# Replacements in a minibinder for an SRPBCC domain-containing protein

The target was an SRPBCC domain-containing protein from Micrococcales.

Target sequence: MNDLEPTGELLVVDGKGTVRMEDLYRTDIDNLWAAITSPHRVARWLGSVKGDLRVGGLVHMSLVSGWDGPARIDTCDPPHHLSLTNNPGAADETRMVATLTREGPLTRLRIEEAGFPLDATPFHGSGWQAHVEDLRAHLEGRPASDWETRWKALTPGYQEIARTRLLT

Starting minibinder: MARRKKEFTLEELIEILPDEAEKLIEKAEERGYSRPFNSFVKFQLAFRLSQILEKEKPELVEEE

The predicted pose of the binder on its target:
């Protein structure tokens, strides 16, 4: 598979775009859970998270993509399930859900973020792929990529998916 | 052998394609993005304008 091949899916749900990333990671579930929930780990692949990390809490995120804003922790069931509302109450509000499942020595991670305008959805698809590639690098002890450069390279493939799946 | 295409900043792209930039910015504002735009919104705008520039004025983008 070439390194520009989209690994995520773009979906239409209630007239809005959804990005879904799903893959297997060579690590146990507790380690992957820590990688996606501990701020010092999250800083290695996604960005800065600060604030009230309890359910119902409000955090501030400053992501490597340049996204900067509030998120509310909606549910948290370690080590299996986390959901957040990004920009709660704003016009560009989205919801992210992460689900982890043990599969022998591997862990399956599914991340979905929903609520995007359809025409913006491919940019979020390439964005999430670049993020989860850096997550895998973190888990393997490798450095993160240059996120913007990777995002630019991936975006045309996601625009093609959007043309065939989102605009009929 | 292909060279990397010349890259422009968002500010430069707005100067080169002011009518197209105005349309894209108005669309972003209609979706609820407010100024000042965060970096990710700026990346999206620059990416779209760069695609338009390549299509409409390929002579301004250096390639081999």
């Amino acid at each position: 598979m070439n390194d520009l091949e989209p690994t995520g899916e773009l979906l239409v749900v209630d007239g809005k775009g959804t990005v879904r990333m799903e893959d297997l990671y060579r690590t146990d579930i507790d380690n992957l859970w820590a990688a996606i929930t501990s701020p010092h780990r999250v800083a290695r692949w996604l960005g800065s998270v600060k604030g009230d990390l309890r359910v119902g809490g409000l955090v501030h995120m400053s992501l490597v993509s340049g996204w900067d804003g509030p998120a509310r922790i909606d549910t948290c069931d370690p080590p299996h399930h986390l959901s957040l509302t990004n920009n709660p109450g704003a016009a560009d509000e989205t919801r992210m859900v992460a689900t982890l499942t043990r599969e022998g020595p591997l862990t399956r991670l599914r991340i979905e973020e929903a609520g995007f305008p359809l025409d913006a959805t491919p940019f979020h698809g390439s964005g999430w792929q670049a993020h989860v590639e850096d997550l895998r690098a973190h888990l393997e002890g490798r450095p993160a990529s240059d996120w913007e450069t990777r995002w630019k390279a991936l975006t045309p493939g996601y625009q093609e998916i959007a043309r065939t799946r989102l605009l009929t | 052998m292909a060279r990397r295409k010349k890259e422009f900043t968002l500010e430069e792209l707005i100067e080169i394609l002011p009518d197209e930039a105005e349309k894209l910015i108005e669309k972003a504002e209609e979706r609820g993005y407010s100024r000042p735009f965060n970096s990710f919104v700026k990346f999206q705008l620059a990416f779209r304008l760069s695609q338009i520039l390549e299509k409409e004025k390929p002579e301004l983008v250096e390639e081999e």

The structures and the outcomes below were all computed; no binding was measured.

## Phe40 on helix 3

The first reference was the starting design. F40L replaced binder Phe40, on helix 3, which packed against the target's Ser65, Phe123, His124, Trp147 and Trp151. Engagement of the target by the F40L variant was predicted to wane sharply, and the reference stayed. No dependable placement of Leu40 emerged, so its contacts are unknown. The likely reason is that leucine has no aromatic ring to offer a site rich in aromatic residues.

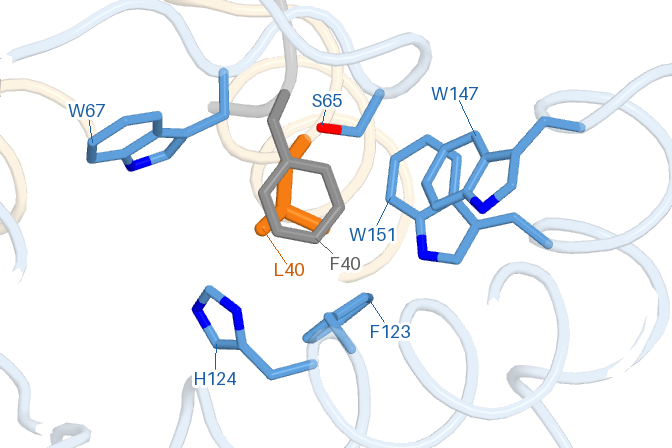
F40L, with the old side chain in gray, the new one in orange and target residues, including Phe123, Trp147 and Trp151, in blue. These views use one predicted model apiece and draw its polar contacts as dashes; some don't hold up in repeat predictions, and the text doesn't count them.

The same phenylalanine, with the same contacts, was next exchanged for tyrosine in F40Y. The F40Y variant was predicted to bind the target less strongly than the reference, which was kept. The pose was again too uncertain to show what Tyr40 touched. Tyrosine keeps the ring, so the added polar hydroxyl may have been poorly suited to this largely nonpolar contact.

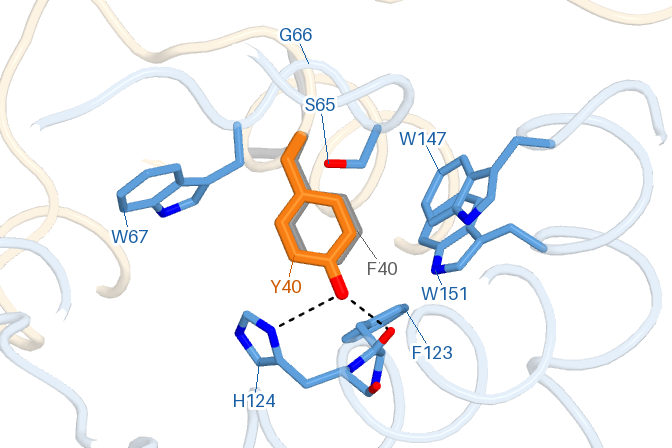
F40Y beside target residues including Trp67, Phe123, Trp147 and Trp151.

## The length of helix 3

Q44M/R48K/Q51L changed three helix 3 residues together. In the reference, Gln44 packed on the target's Phe123, Arg48 packed on the same phenylalanine and hydrogen-bonded to the backbone of Asp119, and Gln51 hydrogen-bonded to Gln159. Scored against the target, the variant showed a predicted loss in affinity and was not carried forward. Its interface was not resolved with confidence. Leucine cannot make the side-chain hydrogen bond that Gln51 made, which may have contributed, but the three effects cannot be separated.

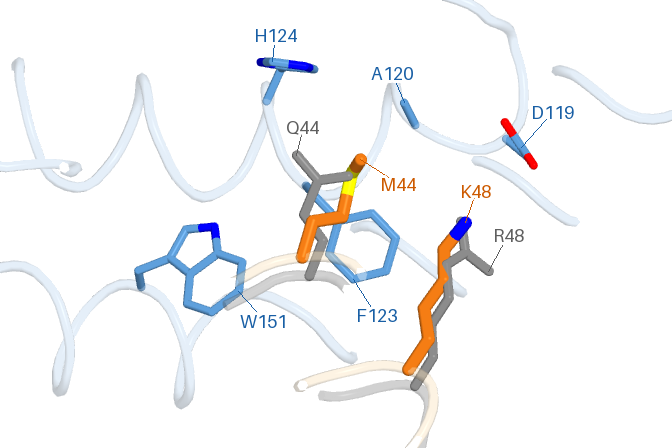
Q44M and R48K near the target's Asp119, Ala120 and Phe123.

F47E altered Phe47, farther along helix 3 than Phe40, where the ring packed on the target's Phe123, Trp151, Lys152, Thr155 and Pro156. With F47E in place, the target was predicted to be engaged less well than by the reference, which remained unchanged. Where Glu47 would settle could not be said reliably. A charged side chain probably made a poor substitute for a nonpolar ring beside Phe123 and Trp151, even with Lys152 nearby.

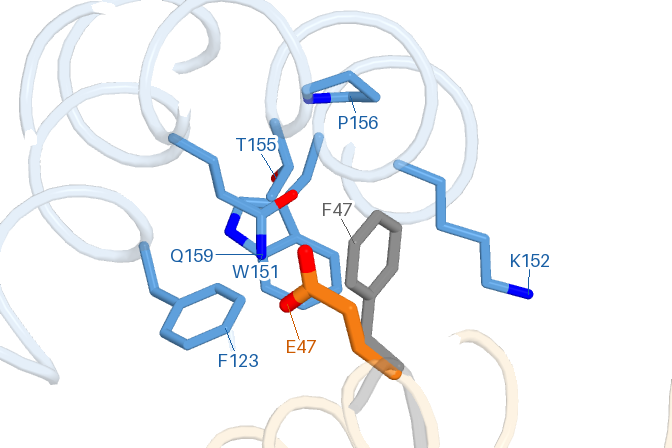
F47E, laid onto the earlier design's pose, near the target's Phe123, Trp151, Lys152 and Thr155.

K27S/F40Y/Q44R/R48T combined one helix 2 replacement with three on helix 3. Lys27 had formed a salt bridge with the target's Asp119; Phe40, Gln44 and Arg48 had the contacts already described. Engagement by this variant was predicted to fall away steeply, and the design was dropped. No new contacts could be assigned with confidence. Serine and threonine carry no charge to pair with Asp119, a plausible part of the loss, though F40Y had also been unfavorable by itself.

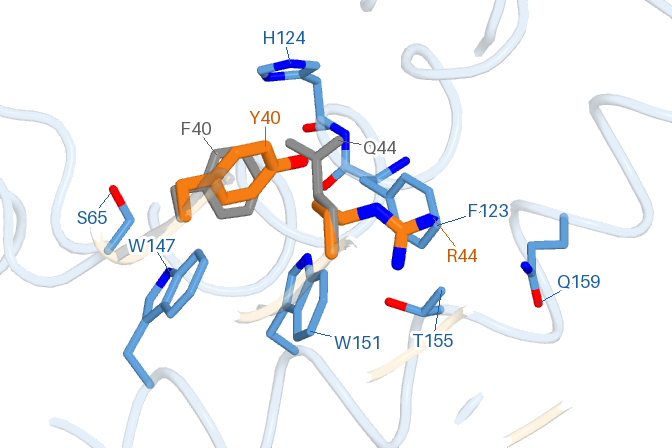
F40Y and Q44R, laid onto the earlier design's pose, near the target's Phe123, His124, Trp147 and Trp151.

## Helix 2 beside Asp119

R31H replaced Arg31, on helix 2, which packed on the target's Pro117 and formed a salt bridge with Asp119. The R31H variant was predicted to bind the target more strongly than the reference, and it became the new reference. His31 still packed on Pro117, and it both packed on and hydrogen-bonded to Asp119. The smaller side chain may simply have suited the space better, since it kept a polar link to the aspartate.

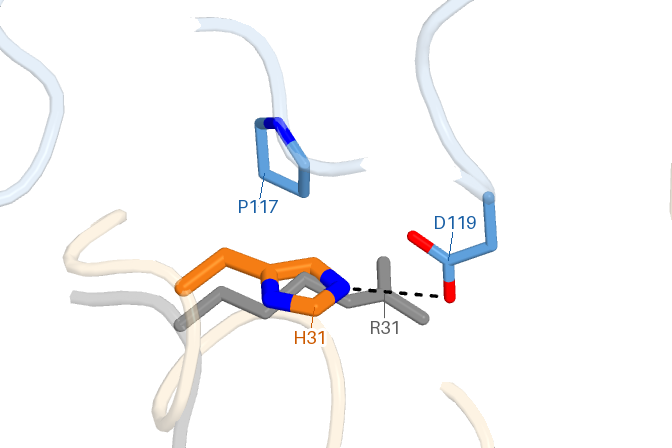
R31H beside the target's Pro117 and Asp119.

K6R/I14M/H31E left Lys6, in a loop, and Ile14, on helix 1, with new side chains, although neither had a steady target contact. The third replacement removed His31 and its contacts with Pro117 and Asp119. Scored against the target, the variant showed a predicted loss in affinity, so the reference stood. Arg6 and Met14 still made no steady contact. Glu31 packed on Pro117 but lay close to Asp119, while binder Lys27 now packed on that aspartate. Repulsion between the two negative charges is the likeliest explanation, though the edits were not tested apart.

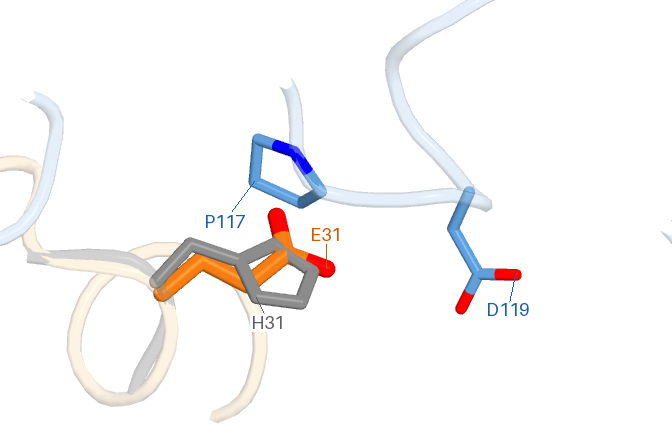
H31E beside the target's Pro117 and Asp119.

## The start of helix 3 and its aromatic face

N38D/S39R/F43L/F47Y spanned the loop before helix 3 and the helix itself. Asn38 lay at the edge of the target's Gly66, Trp67 and Asp68, with little contact; Ser39 packed on Gly66; Phe43 packed on Glu148 and Trp151; Phe47 had its earlier contacts. With these replacements in place, the target was predicted to be engaged better than by the reference, and the design took over that role.

Asp38 still made only slight contact. Arg39 packed on Gly66, formed a salt bridge with Glu148 and hydrogen-bonded to the backbone of Val64, while its own backbone bonded to that of Gly66. Leu43 kept both of Phe43's contacts, Tyr47 kept all of Phe47's except Pro156, and Phe40 additionally packed on Gly66 and Trp67. The opposite charges of Arg39 and Glu148 offer a reasonable explanation, but no single edit can be credited.

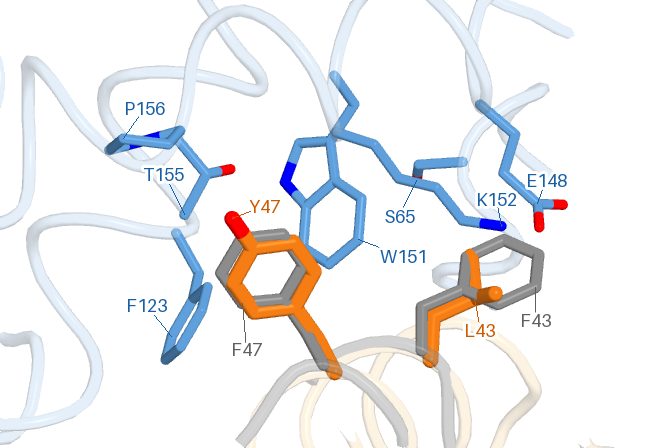
F47Y and F43L near the target's Phe123, Glu148, Trp151 and Lys152.

H31F/R39L/L43N/Q44L acted on four contacting positions: His31 at Pro117 and Asp119, Arg39 at Val64, Gly66 and Glu148, Leu43 at Glu148 and Trp151, and Gln44 at Phe123. Engagement of the target was predicted to weaken greatly, and the variant was set aside. Phe31 touched only Pro117, Leu39 only Gly66, and Asn43 only Trp151; Leu44 still packed on Phe123. Elsewhere, Glu7 lost its salt bridge with Lys152, Phe40 its contact with Phe123, and Arg48 its hydrogen bond to the backbone of Asp119. The loss of polar and charged partners probably mattered, but how much each edit cost is unknown.

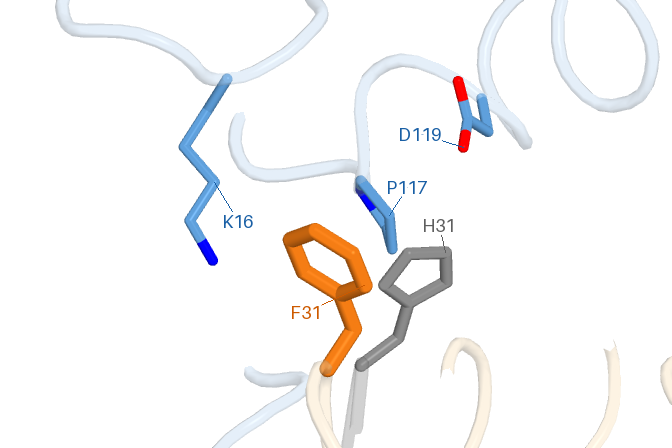
H31F near the target's Lys16, Pro117 and Asp119.

D38Y/L43Y/Y47Q exchanged Asp38, at the fringe of Gly66, Trp67 and Asp68; Leu43, packed on Glu148 and Trp151; and Tyr47, packed on Phe123, Trp151, Lys152 and Thr155. This variant was predicted to bind the target far less strongly than the reference, which was retained. The new side chains had no trustworthy positions. Glutamine lacks the ring of Tyr47, one possible cause among three simultaneous changes.

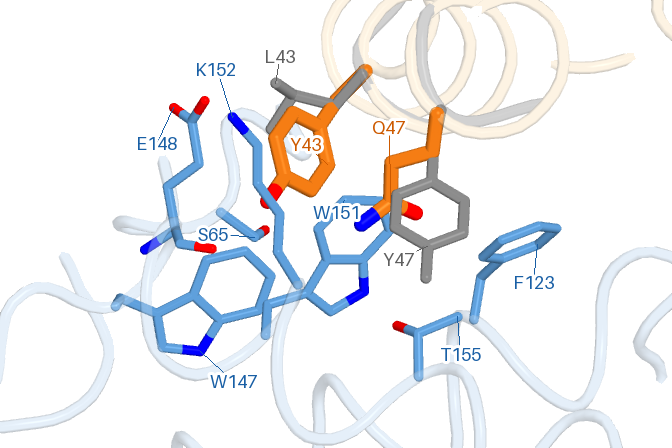
L43Y and Y47Q, laid onto the earlier design's pose, near the target's Phe123, Glu148, Trp151 and Lys152.

G32S/F40Y/L43I/Q44E began in the loop after helix 2, where Gly32 made marginal contact with the target's Ala91 and Asp92. It also replaced Phe40, now packed on Ser65, Gly66, Trp67, Phe123, His124, Trp147 and Trp151, along with Leu43 and Gln44, whose contacts were unchanged. Scored against the target, the variant showed a large predicted loss in affinity and went no further. Its contacts could not be established. The tyrosine hydroxyl may again have been unwelcome at position 40, but the other edits obscure its share.

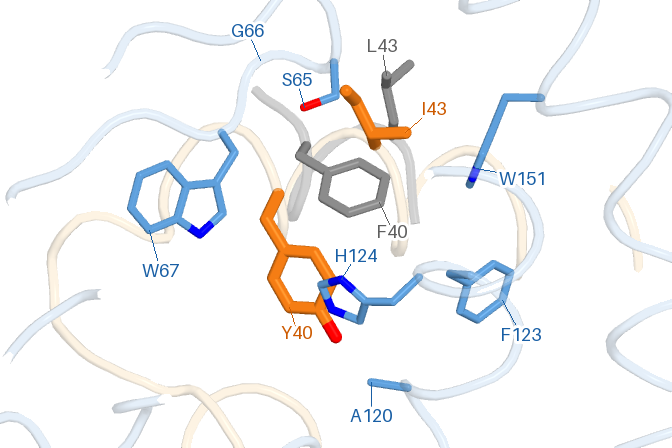
F40Y and L43I, laid onto the earlier design's pose, near the target's Trp67, Phe123, His124 and Trp151.

## The loops flanking helix 3

Y33K/D38H/L43S replaced Tyr33, a loop residue packed on the target's Asp92, together with Asp38 and Leu43, whose contacts were as before. With the three in place, the target was predicted to be engaged much less well than by the reference, which did not change. Lys33 made only marginal contact with Asp92, His38 packed on Trp67, and Ser43 kept Trp151 but not Glu148. The salt bridge from Glu7 to Lys152 also disappeared. Serine's small, polar side chain offers less nonpolar surface than leucine, a possible contributor.

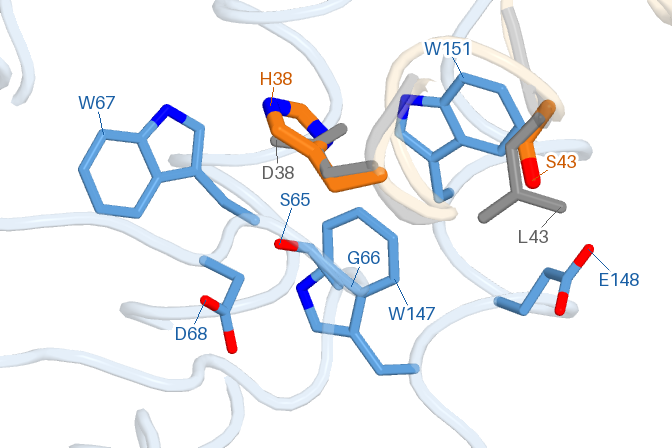
L43S and D38H near the target's Trp67, Asp68, Glu148 and Trp151.

E7R/Q44E/Y47H reached from the N-terminal loop to helix 3. Glu7 formed the salt bridge with the target's Lys152, Gln44 packed on Phe123, and Tyr47 packed on Phe123, Trp151, Lys152 and Thr155. Engagement by the variant was predicted to drop severely, and the reference was kept. The resulting contacts remained unclear. Arg7 would place a positive charge where a negative one had paired with Lys152, a likely but unisolated cost.

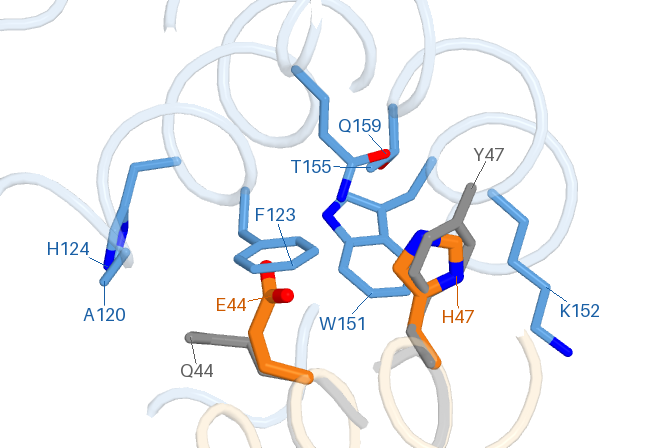
Y47H and Q44E, laid onto the earlier design's pose, near the target's Phe123, Trp151, Lys152 and Thr155.

R3K/S34K/Q44M paired two loop replacements with one on helix 3. Neither Arg3 nor Ser34 had a steady target contact, whereas Gln44 packed on Phe123. The variant was predicted to bind the target more strongly than the reference and replaced it. Lys3 and Lys34 still made no steady contact; Met44 packed on both Ala120 and Phe123, and Tyr33 gained contact with Pro117. Methionine's nonpolar side chain suits Ala120 and Phe123, although the combined test does not prove it was responsible.

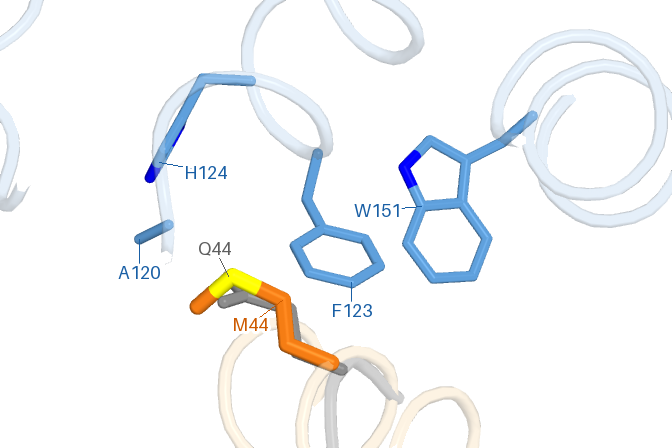
Q44M near the target's Ala120, Phe123, His124 and Trp151.

## Helix 3 and the C-terminal tail

K27M/F40S/Y47H/R48N changed Lys27, paired with the target's Asp119; Phe40, in its broad aromatic contact; Tyr47, with its four contacts; and Arg48, now packed on Phe123. Scored against the target, the variant showed a large predicted loss in affinity and was discarded. No reliable new interface was available. Serine has neither the size nor the ring of Phe40, which probably accounts for some of the decline.

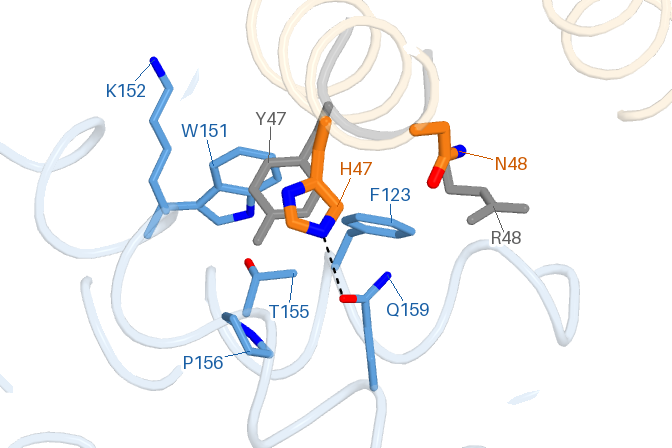
Y47H and R48N near the target's Phe123, Trp151, Lys152 and Gln159.

V61A shortened Val61, in the C-terminal tail, which had no steady target contact. With V61A in place, the target was predicted to be engaged about as well as by the reference, which was left as it was. Ala61 made no steady contact either, consistent with a position outside the interface.

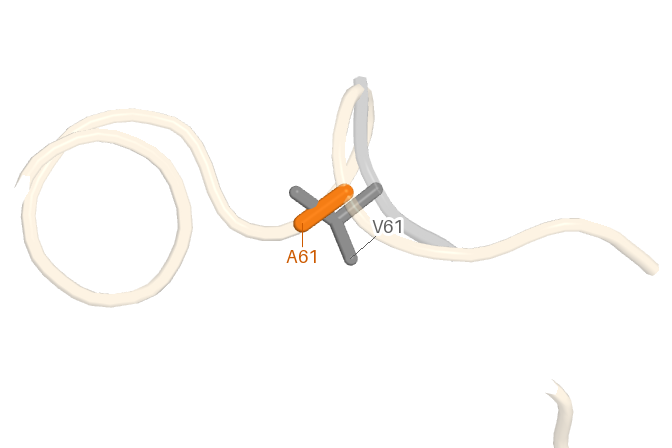
V61A, with no target residue close enough to be drawn.

F40P replaced Phe40 and its contacts with Ser65, Gly66, Trp67, Phe123, His124, Trp147 and Trp151. Engagement of the target was predicted to wane, and the reference was not replaced. Pro40 kept only Ser65, Gly66 and Trp67. His31 still packed on Asp119, but Asp38 lost a hydrogen bond to the backbone of Asp68, and Arg39 lost its backbone bond with Gly66. Proline's smaller, nonaromatic side chain probably could not fill phenylalanine's place.

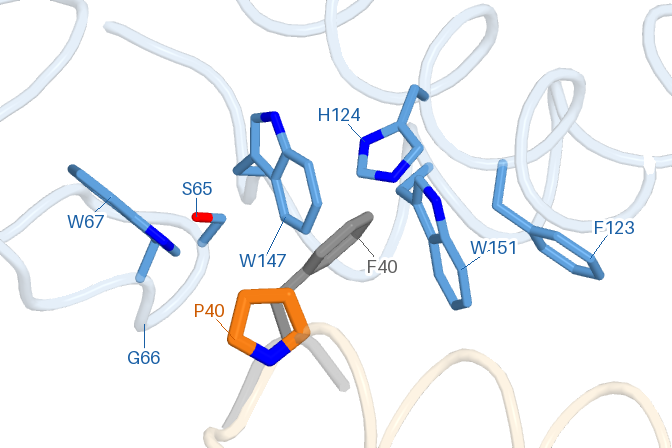
F40P near the target's Trp67, Phe123, Trp147 and Trp151.

## The best design and what the target favors

The best design overall was the R3K/S34K/Q44M variant, which also carried R31H and N38D/S39R/F43L/F47Y. It was predicted to bind far more strongly than the starting design.

Final sequence: MAKRKKEFTLEELIEILPDEAEKLIEKAEEHGYKRPFDRFVKLMLAYRLSQILEKEKPELVEEE

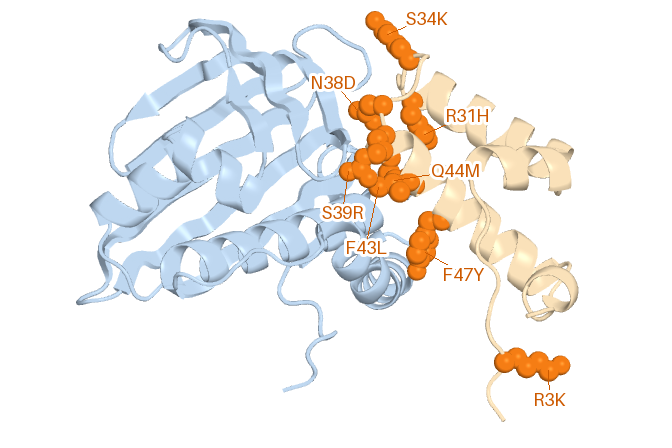
The whole final complex, with the target in pale blue, the binder in pale orange and side chains that differ from the start as orange spheres.

The predictions favored a binder whose helix 3 presents an aromatic, largely nonpolar face to the target's Phe123, Trp147 and Trp151. Position 40 gave the clearest lesson: phenylalanine was preferred to leucine, tyrosine and proline, each tested alone. Position 47 favored a large aromatic residue. Phenylalanine outperformed glutamate there, and tyrosine appeared in an improved combination, while glutamine and histidine appeared only in weaker ones.

Leucine at 43 and methionine at 44 were compatible with the best prediction, but their separate effects are unknown; methionine at 44 had also appeared in a weaker combination. Around this face, charge should complement the target: a negative residue at 7 for Lys152, a positive one at 27 for Asp119, and a positive one at 39 for Glu148. These pairings are supported by contacts and combined edits, not by isolated tests.

At position 31, histidine was favored over arginine in a direct comparison, and a negative residue beside Asp119 is best avoided. Sites without target contact, such as 61, offered little to gain. For further designs, the predictions favor keeping Phe40 and the matched charges, and avoiding small or polar substitutes at the center of the aromatic face.